# Editing a minibinder against a clostridial DUF4351 protein

The starting design is an 80-residue minibinder that lays its first and third helices against a mostly helical surface of a DUF4351 domain-containing protein from Clostridia.

Target sequence: MVEYDGDKRYEAIKYKIENDIPLDNKDIMDLIFLPLMKNKWGEDEAARKVLELAEEIKDEEMQSIVIASVLGLADKYVRKEYIDRLKEVVRMTRIGAALIEEGRIEGRIEGRIRKAQESILDAIKAKFETIPDDLKDKIASINDEKKLDSLLVAVIKSDSLDEVYKKI

Starting binder: EFTFKDILEIIKYFGKSLENIAKSLDKDEKEEFNKKLEKLEKEFKKSDDDDYDKPYDFFQDFLKLYAKFSRKRLRRLLLQ

Here is the predicted structure of the unmutated complex.
């Protein structure tokens, strides 16, 4: 009779990771489903242990697969405290940290772009007392911060809305 | 060892997560995701159950697709 021993599989996989022995597809499957195997921790703690071990996986694609899958299976359980604990572990991984930084960078860039667009519209209104809807839409579609900076200067120098349209 | 039928049952455990991923995608991304899932399903149905190495490789292909399209949802979860 063959029983899945989660403790033995965890230790075998951990040994491979620590000794730079490549993980095969069975190892990846066993990691993902280890919380559902017989184990000394129980499902919640086993998921945390697997995620902590996944940080040590050097192959970023494999790491991403394990992290995404363990969190994905956790979605099946509607337990916010459990999900929040797993999220904390994931935030400390290389993939988790990279995802957080990407989101923060994108947010900062979007904020700067929207502020630049608003400044241009404010300048147009202040100078020409009107903002045609099509011009507003054209400016809203510009997502290049350097072009927006140049366009603000151009609005300041322009004598008419026609000159502004030409510089877009 | 796992058959293709076993792998299909395992993929069902991902069902809720697949729904949540689809909800996080824009129209073009959702179309690409569904199209690639359909391609995997067709390849799965053509496969011979006697090829034990093939079920693990198929599952790995599913996991790669799953991880790729879950990236945006994971980012949102981690930033909350």
């Amino acid at each position: 009779m063959v029983e899945y021993d989660g403790d033995k599989r965890y230790e075998a996989i951990k040994y491979k990771i620590e000794n730079d022995i490549p993980l095969d597809n069975k190892d990846i499957m066993d990691l993902i489903f280890l919380p559902l195997m017989k184990n000394k921790w129980g499902e919640d703690e086993a998921a945390r242990k697997v995620l902590e071990l996944a940080e040590e996986i050097k192959d970023e694609e494999m790491q991403s697969i394990v992290i995404a899958s363990v969190l994905g299976l956790a979605d099946k359980y509607v337990r916010k405290e459990y999900i929040d604990r797993l999220k904390e572990v994931v935030r400390m991984t290389r993939i988790g940290a990279a995802l957080i930084e990407e989101g923060r960078i994108e947010g900062r860039i979007e904020g700067r772009i929207r502020k630049a667009q608003e400044s241009i519209l404010d300048a147009i209104k202040a100078k020409f007392e009107t903002i045609p809807d099509d011009l507003k839409d054209k400016i809203a579609s510009i997502n290049d911060e350097k072009k927006l900076d140049s366009l603000l200067v151009a609005v300041i120098k322009s004598d008419s809305l026609d000159e502004v349209y030409k510089k877009i | 060892e796992f058959t293709f039928k076993d792998i299909l049952e395992i993929i069902k455990y991902f069902g809720k997560s697949l729904e949540n991923i689809a909800k996080s995608l824009d129209k073009d991304e959702k179309e690409e995701f569904n199209k690639k899932l359909e391609k995997l399903e067709k390849e799965f149905k053509k496969s011979d159950d006697d090829d034990y190495d093939k079920p693990y490789d198929f599952f790995q292909d599913f996991l790669k697709l799953y991880a790729k399209f879950s990236r945006k949802r994971l980012r949102r979860l981690l930033l909350q």

The binder's first helix reaches target Met29, Phe33, Leu73 and Lys76. Its third helix runs from target Asn25, past Ile65 and Ala68, to the region around Leu99.

Every structure and outcome here is computed, with no experimental confirmation. Each round edits the template, meaning the best design so far.

## Round 1

Is this binder improved by Phe14→Leu, Tyr66→Ile and Arg71→Lys?

It appears not; predicted binding worsens sharply. In the template, the two aromatic rings cover target Ala68, Ser69 and Leu73, while binder Arg71 pairs with target Glu102. The variant cannot be placed reliably. Smaller side chains may leave gaps, but no single edit can be blamed.

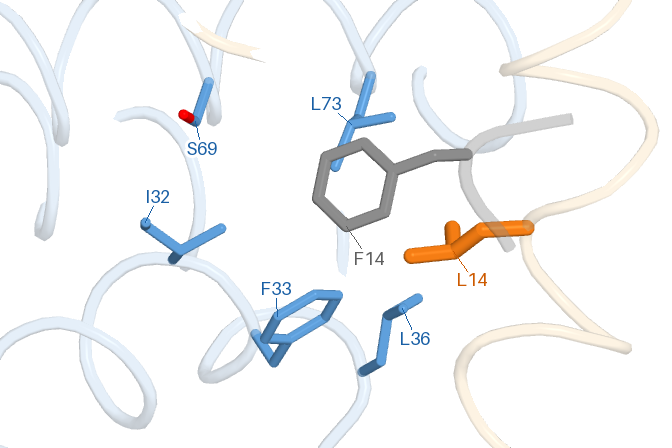
Phe14→Leu, with the old side chain gray, the new one orange and target residues, including Phe33, Ser69 and Leu73, blue. Only one of the repeated predictions is pictured each time, with dashes for its possible hydrogen bonds; the text follows the consensus of the predictions, so the two can differ.

## Round 2

What would you predict for target engagement after Tyr13→Glu, Phe14→Gln and Arg75→Leu?

Much weaker engagement is predicted, with no dependable pose. The edits remove rings resting on target Lys76, Ser69 and Leu73, along with the charge that pairs with target Glu102 and Glu106. Any of these losses could contribute.

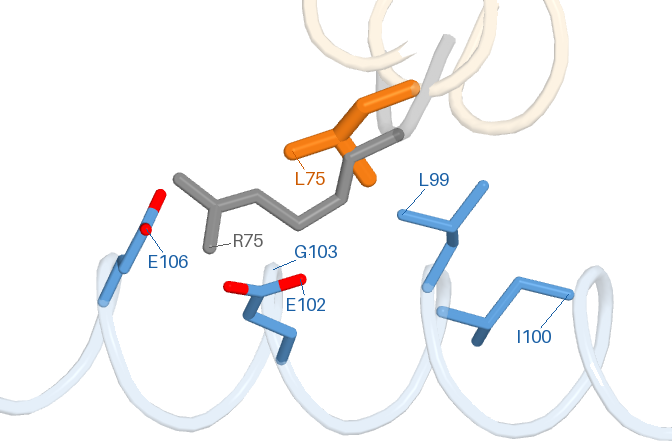
Arg75→Leu beside target Leu99, Glu102 and Glu106.

## Round 3

What verdict would you give Leu78→Thr?

Unfavourable; modelled binding falls steeply. Binder Leu78, near the end of the third helix, nestles among target Val90, Leu99, Ile100 and their neighbours. Threonine is probably too short and polar to fill this largely nonpolar pocket, though the variant's placement is too uncertain to show it.

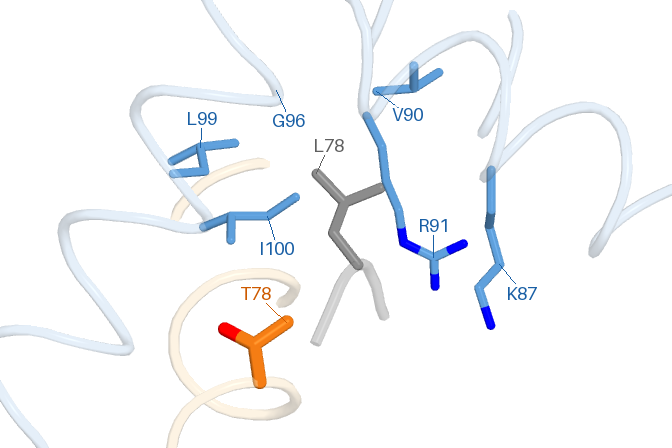
Leu78→Thr laid onto the template's pose, among target Val90, Leu99 and Ile100.

## Round 4

Does Phe14→Ser build on the template or undermine it?

It undermines predicted binding severely. Binder Phe14 lies against target Ser69 and Leu73, and with serine no convincing complex emerges. This lone edit suggests that the first helix needs nonpolar bulk here.

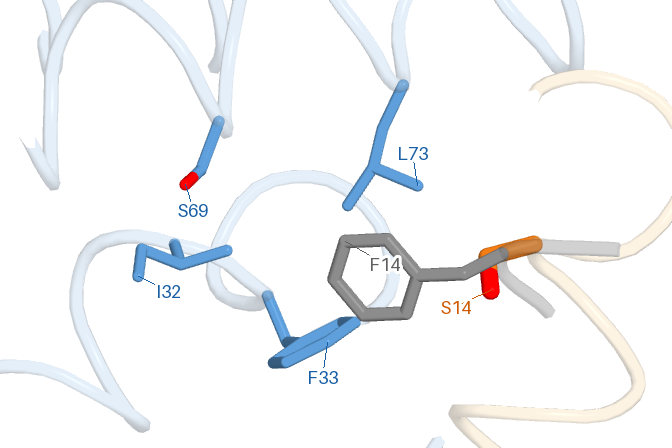
Phe14→Ser near target Phe33, Ser69 and Leu73.

## Round 5

Can you tell whether Arg75→Asn improves or worsens binding?

It worsens computed binding. Asparagine still touches target Leu99 and Gly103 but loses the salt bridges to Glu102 and Glu106, and binder Leu78 gives up part of its pocket. A short, neutral side chain seems a poor match for this acidic patch.

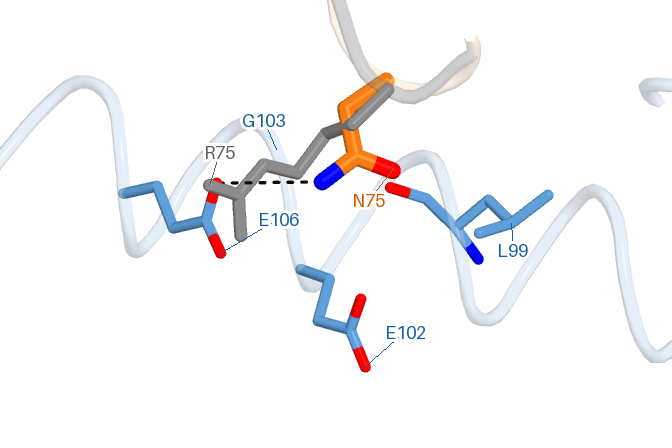
Arg75→Asn with target Leu99, Glu102, Gly103 and Glu106.

## Round 6

Is binding enhanced by Gln60→Ser, Leu63→Phe and Arg75→Tyr?

No, the prediction is essentially unaltered, and the template stays. Binder Ser60 hydrogen-bonds to target Asn25, which glutamine simply rested against. Binder Phe63 keeps target Ile32 and trades Ile65 for Met29, Phe33 and Ser69. Binder Tyr75 lies along both target glutamates without salt bridges. Its packing may substitute for charge, or the other edits may offset a loss.

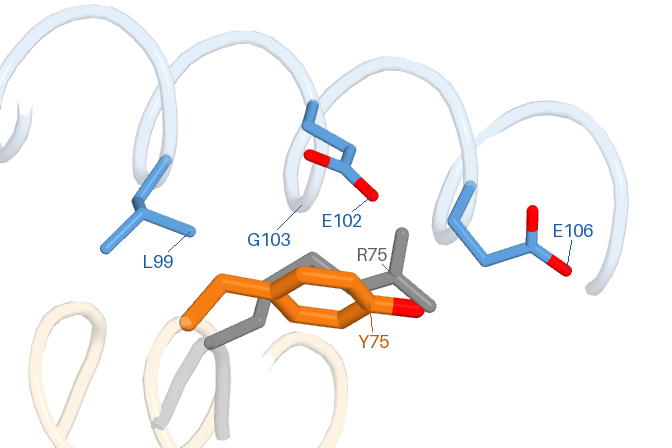
Arg75→Tyr beside target Leu99, Glu102 and Glu106.

## Round 7

Is the binder improved by Leu78→Asp?

It appears not; expected binding is far worse, and no reliable pose is found. Aspartate would bring a negative charge into leucine's place among target Val90, Leu99 and Ile100. As with threonine, the likely problem is a short, polar side chain in a greasy pocket.

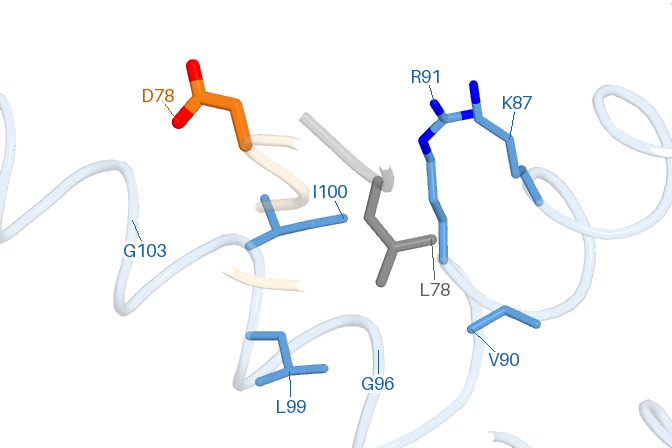
Leu78→Asp laid onto the template's pose, among target Val90, Arg91, Leu99 and Ile100.

## Round 8

What consequence would you expect from Arg71→Val, Arg73→Ala and Leu79→Glu?

Modelled engagement is much weaker. The template's arginines form salt bridges with target Glu102 and Asp75, respectively, and its Leu79 touches target Ile100 and Gly103. The variant has no trustworthy placement. Making this stretch more negative near acidic target residues may be responsible, though the edits cannot be separated.

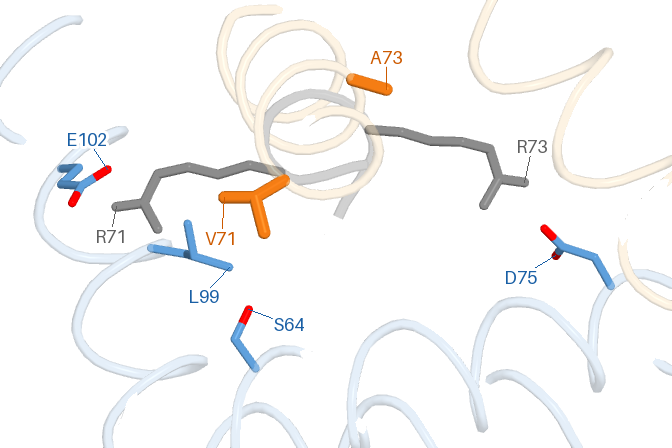
Arg71→Val and Arg73→Ala laid onto the template's pose, near target Asp75, Leu99 and Glu102.

## Round 9

How would you judge Arg71→Lys, Arg75→Glu and Leu77→Lys?

Unfavourably; predicted binding drops a long way, leaving the pose unresolved. In the template, both arginines pair with target glutamates, and Leu77 makes a backbone hydrogen bond with target Lys87. Repulsion between binder Glu75 and target Glu102 and Glu106 is plausible, but the other edits may share the blame.

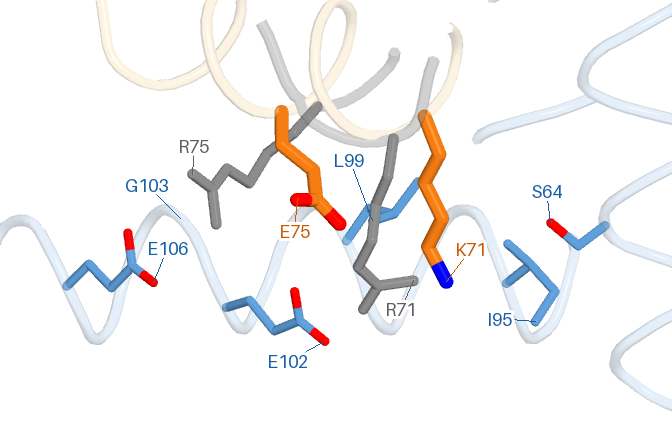
Arg75→Glu and Arg71→Lys laid onto the template's pose, near target Leu99, Glu102 and Glu106.

## Round 10

Do Phe14→Leu, Arg73→Phe and Arg75→Lys build on the template or undermine it?

They undermine its computed binding. Binder Lys75 keeps both salt bridges, but Phe73 exchanges the one with target Asp75 for contact with Ala68 and Gly72. Binder Leu14 touches target Phe33 in place of Ser69 and Leu73, and contacts with target Asn25 and Lys26 slip away. The new packing apparently fails to repay these losses.

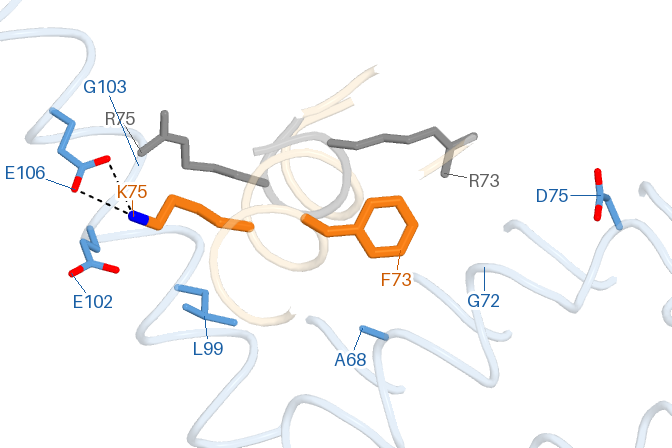
Arg75→Lys and Arg73→Phe with target Ala68, Gly72, Asp75, Glu102 and Glu106.

## Round 11

Does Ile10→Pro improve or worsen binding?

It improves predicted binding, and the variant becomes the template. Isoleucine touches only target Phe33, whereas proline also meets Met1 and Met29. Binder Tyr13 and Phe14 gain contact with target Phe33, although binder Leu77 loses its backbone hydrogen bond. Proline usually strains a helix, but here it may reseat the first helix more snugly.

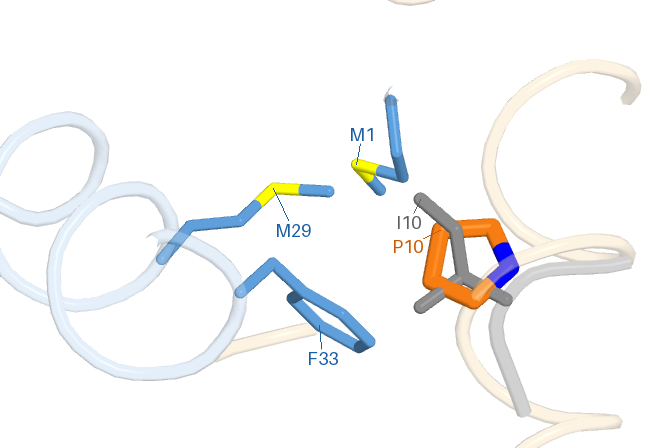
Ile10→Pro beside target Met1, Met29 and Phe33.

## Round 12

Is binding enhanced by Arg75→Lys alone?

No, modelled binding is essentially unaltered, so arginine stays. In this template it touches target Glu102 and forms a salt bridge with Glu106; lysine bridges to both and keeps the same packing. Either long, positive side chain seems to serve, which suggests that the other edits caused the decline in round 10.

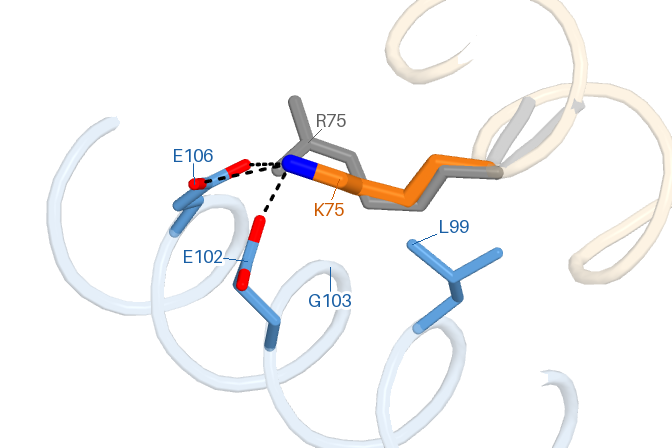
Arg75→Lys near target Leu99, Glu102 and Glu106.

## Round 13

Is the binder improved by Ile11→Gln, Glu29→Asp and Tyr56→Phe?

It appears not; predicted binding worsens. Binder positions 11 and 29 have no lasting contact with the target before or after. Binder Phe56 keeps target Lys26 and Met29 but loses Asn25, while binder Pro10 and Phe14 come away from target Phe33. The first helix may have shifted, but the contacts do not reveal which edit matters.

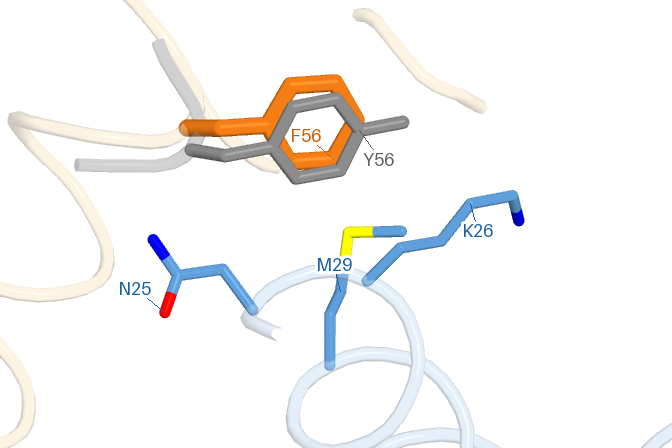
Tyr56→Phe beside target Asn25, Lys26 and Met29.

## Round 14

What would you predict for Tyr66→His?

Computed engagement is far weaker. Binder Tyr66 covers target Ala68 and Ser69 in the middle of the interface. The smaller, more polar histidine may cover these small residues poorly, though there is no reliable pose to check.

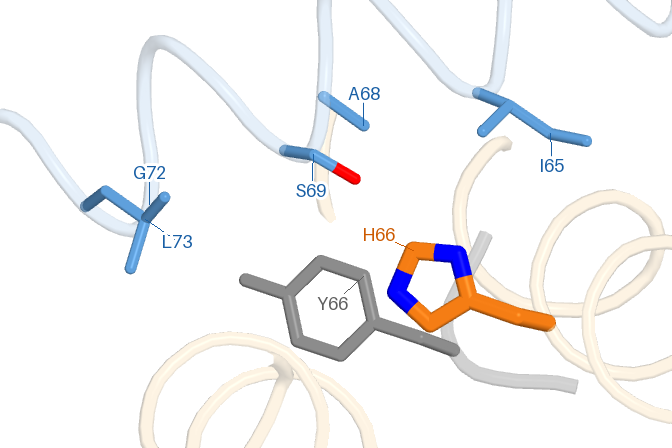
Tyr66→His near target Ile65, Ala68, Ser69 and Leu73.

## Round 15

What verdict would you give Phe2→Tyr, Pro10→Met and Tyr13→Asp?

Favourable; predicted binding goes up, and all three edits enter the template. Binder Tyr2 keeps target Met29, adds Met1 and Tyr4, and hydrogen-bonds to Asp30, as its new hydroxyl would allow. Binder Met10 retains proline's partners. Binder Asp13 gives up target Phe33 and Leu36 for a salt bridge with Lys76 and a hydrogen bond to Tyr77. The new polar pairings plausibly help, but the credit belongs to the set.

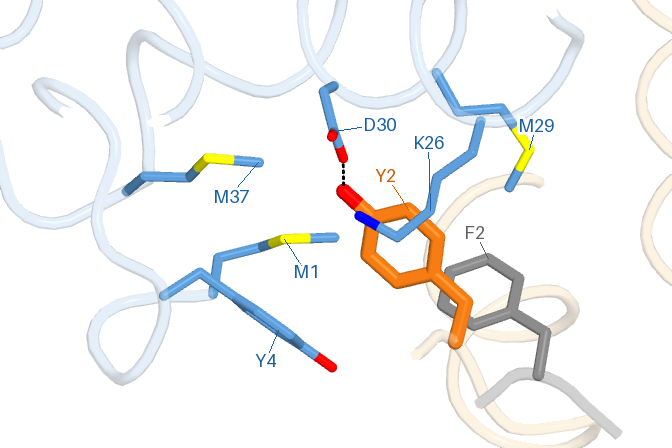
Phe2→Tyr among target Met1, Tyr4, Met29 and Asp30.

## Round 16

Does Ser17→Ala build on the template or undermine it?

Neither; modelled binding keeps pace, and serine stays. Both small side chains sit against target Gly72, so the hydroxyl seems to contribute little.

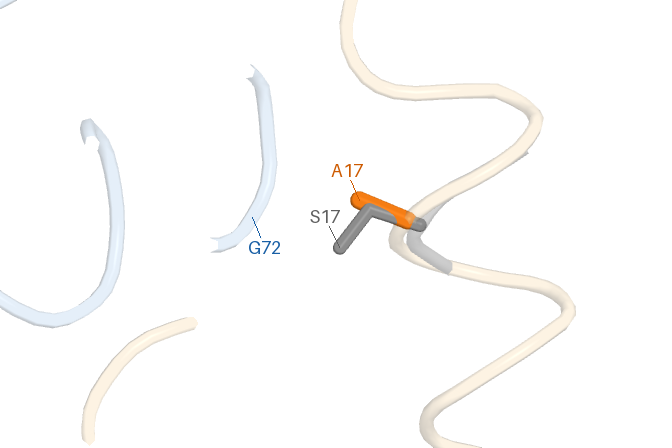
Ser17→Ala beside target Gly72.

## Which design comes out best?

The round 15 design does, with predicted binding far better than at the start. It differs from the starting binder by Phe2→Tyr, Ile10→Met and Tyr13→Asp.

Final binder: EYTFKDILEMIKDFGKSLENIAKSLDKDEKEEFNKKLEKLEKEFKKSDDDDYDKPYDFFQDFLKLYAKFSRKRLRRLLLQ

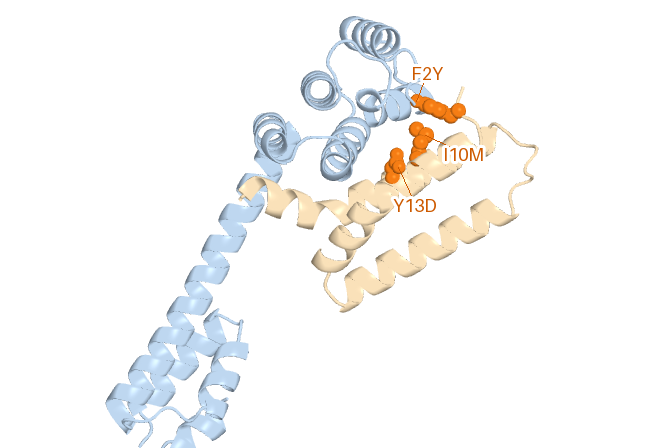
The final complex, with the target pale blue, the binder pale orange and side chains that differ from the start as orange spheres.

## What does this target want from a binder?

The predictions favour bulky, largely nonpolar anchors: binder Leu78 among target Val90, Leu99 and Ile100, binder Phe14 against target Phe33, Ser69 and Leu73, and binder Tyr66 over target Ala68 and Ser69. At binder position 75, arginine or lysine suits target Glu102 and Glu106; tyrosine keeps pace too, but is tried only alongside other edits.

They also favour, as a group, binder Tyr2 reaching target Asp30, binder Met10 against target Met1, Met29 and Phe33, and binder Asp13 meeting target Lys76 and Tyr77. Serine or alanine serves at binder position 17.

The predictions argue against smaller, more polar replacements at binder positions 14, 66 and 78, and against asparagine at 75. Less certainly, since the evidence comes from combined edits, they discourage negative charge at binder positions 75 and 79, near the target's glutamates.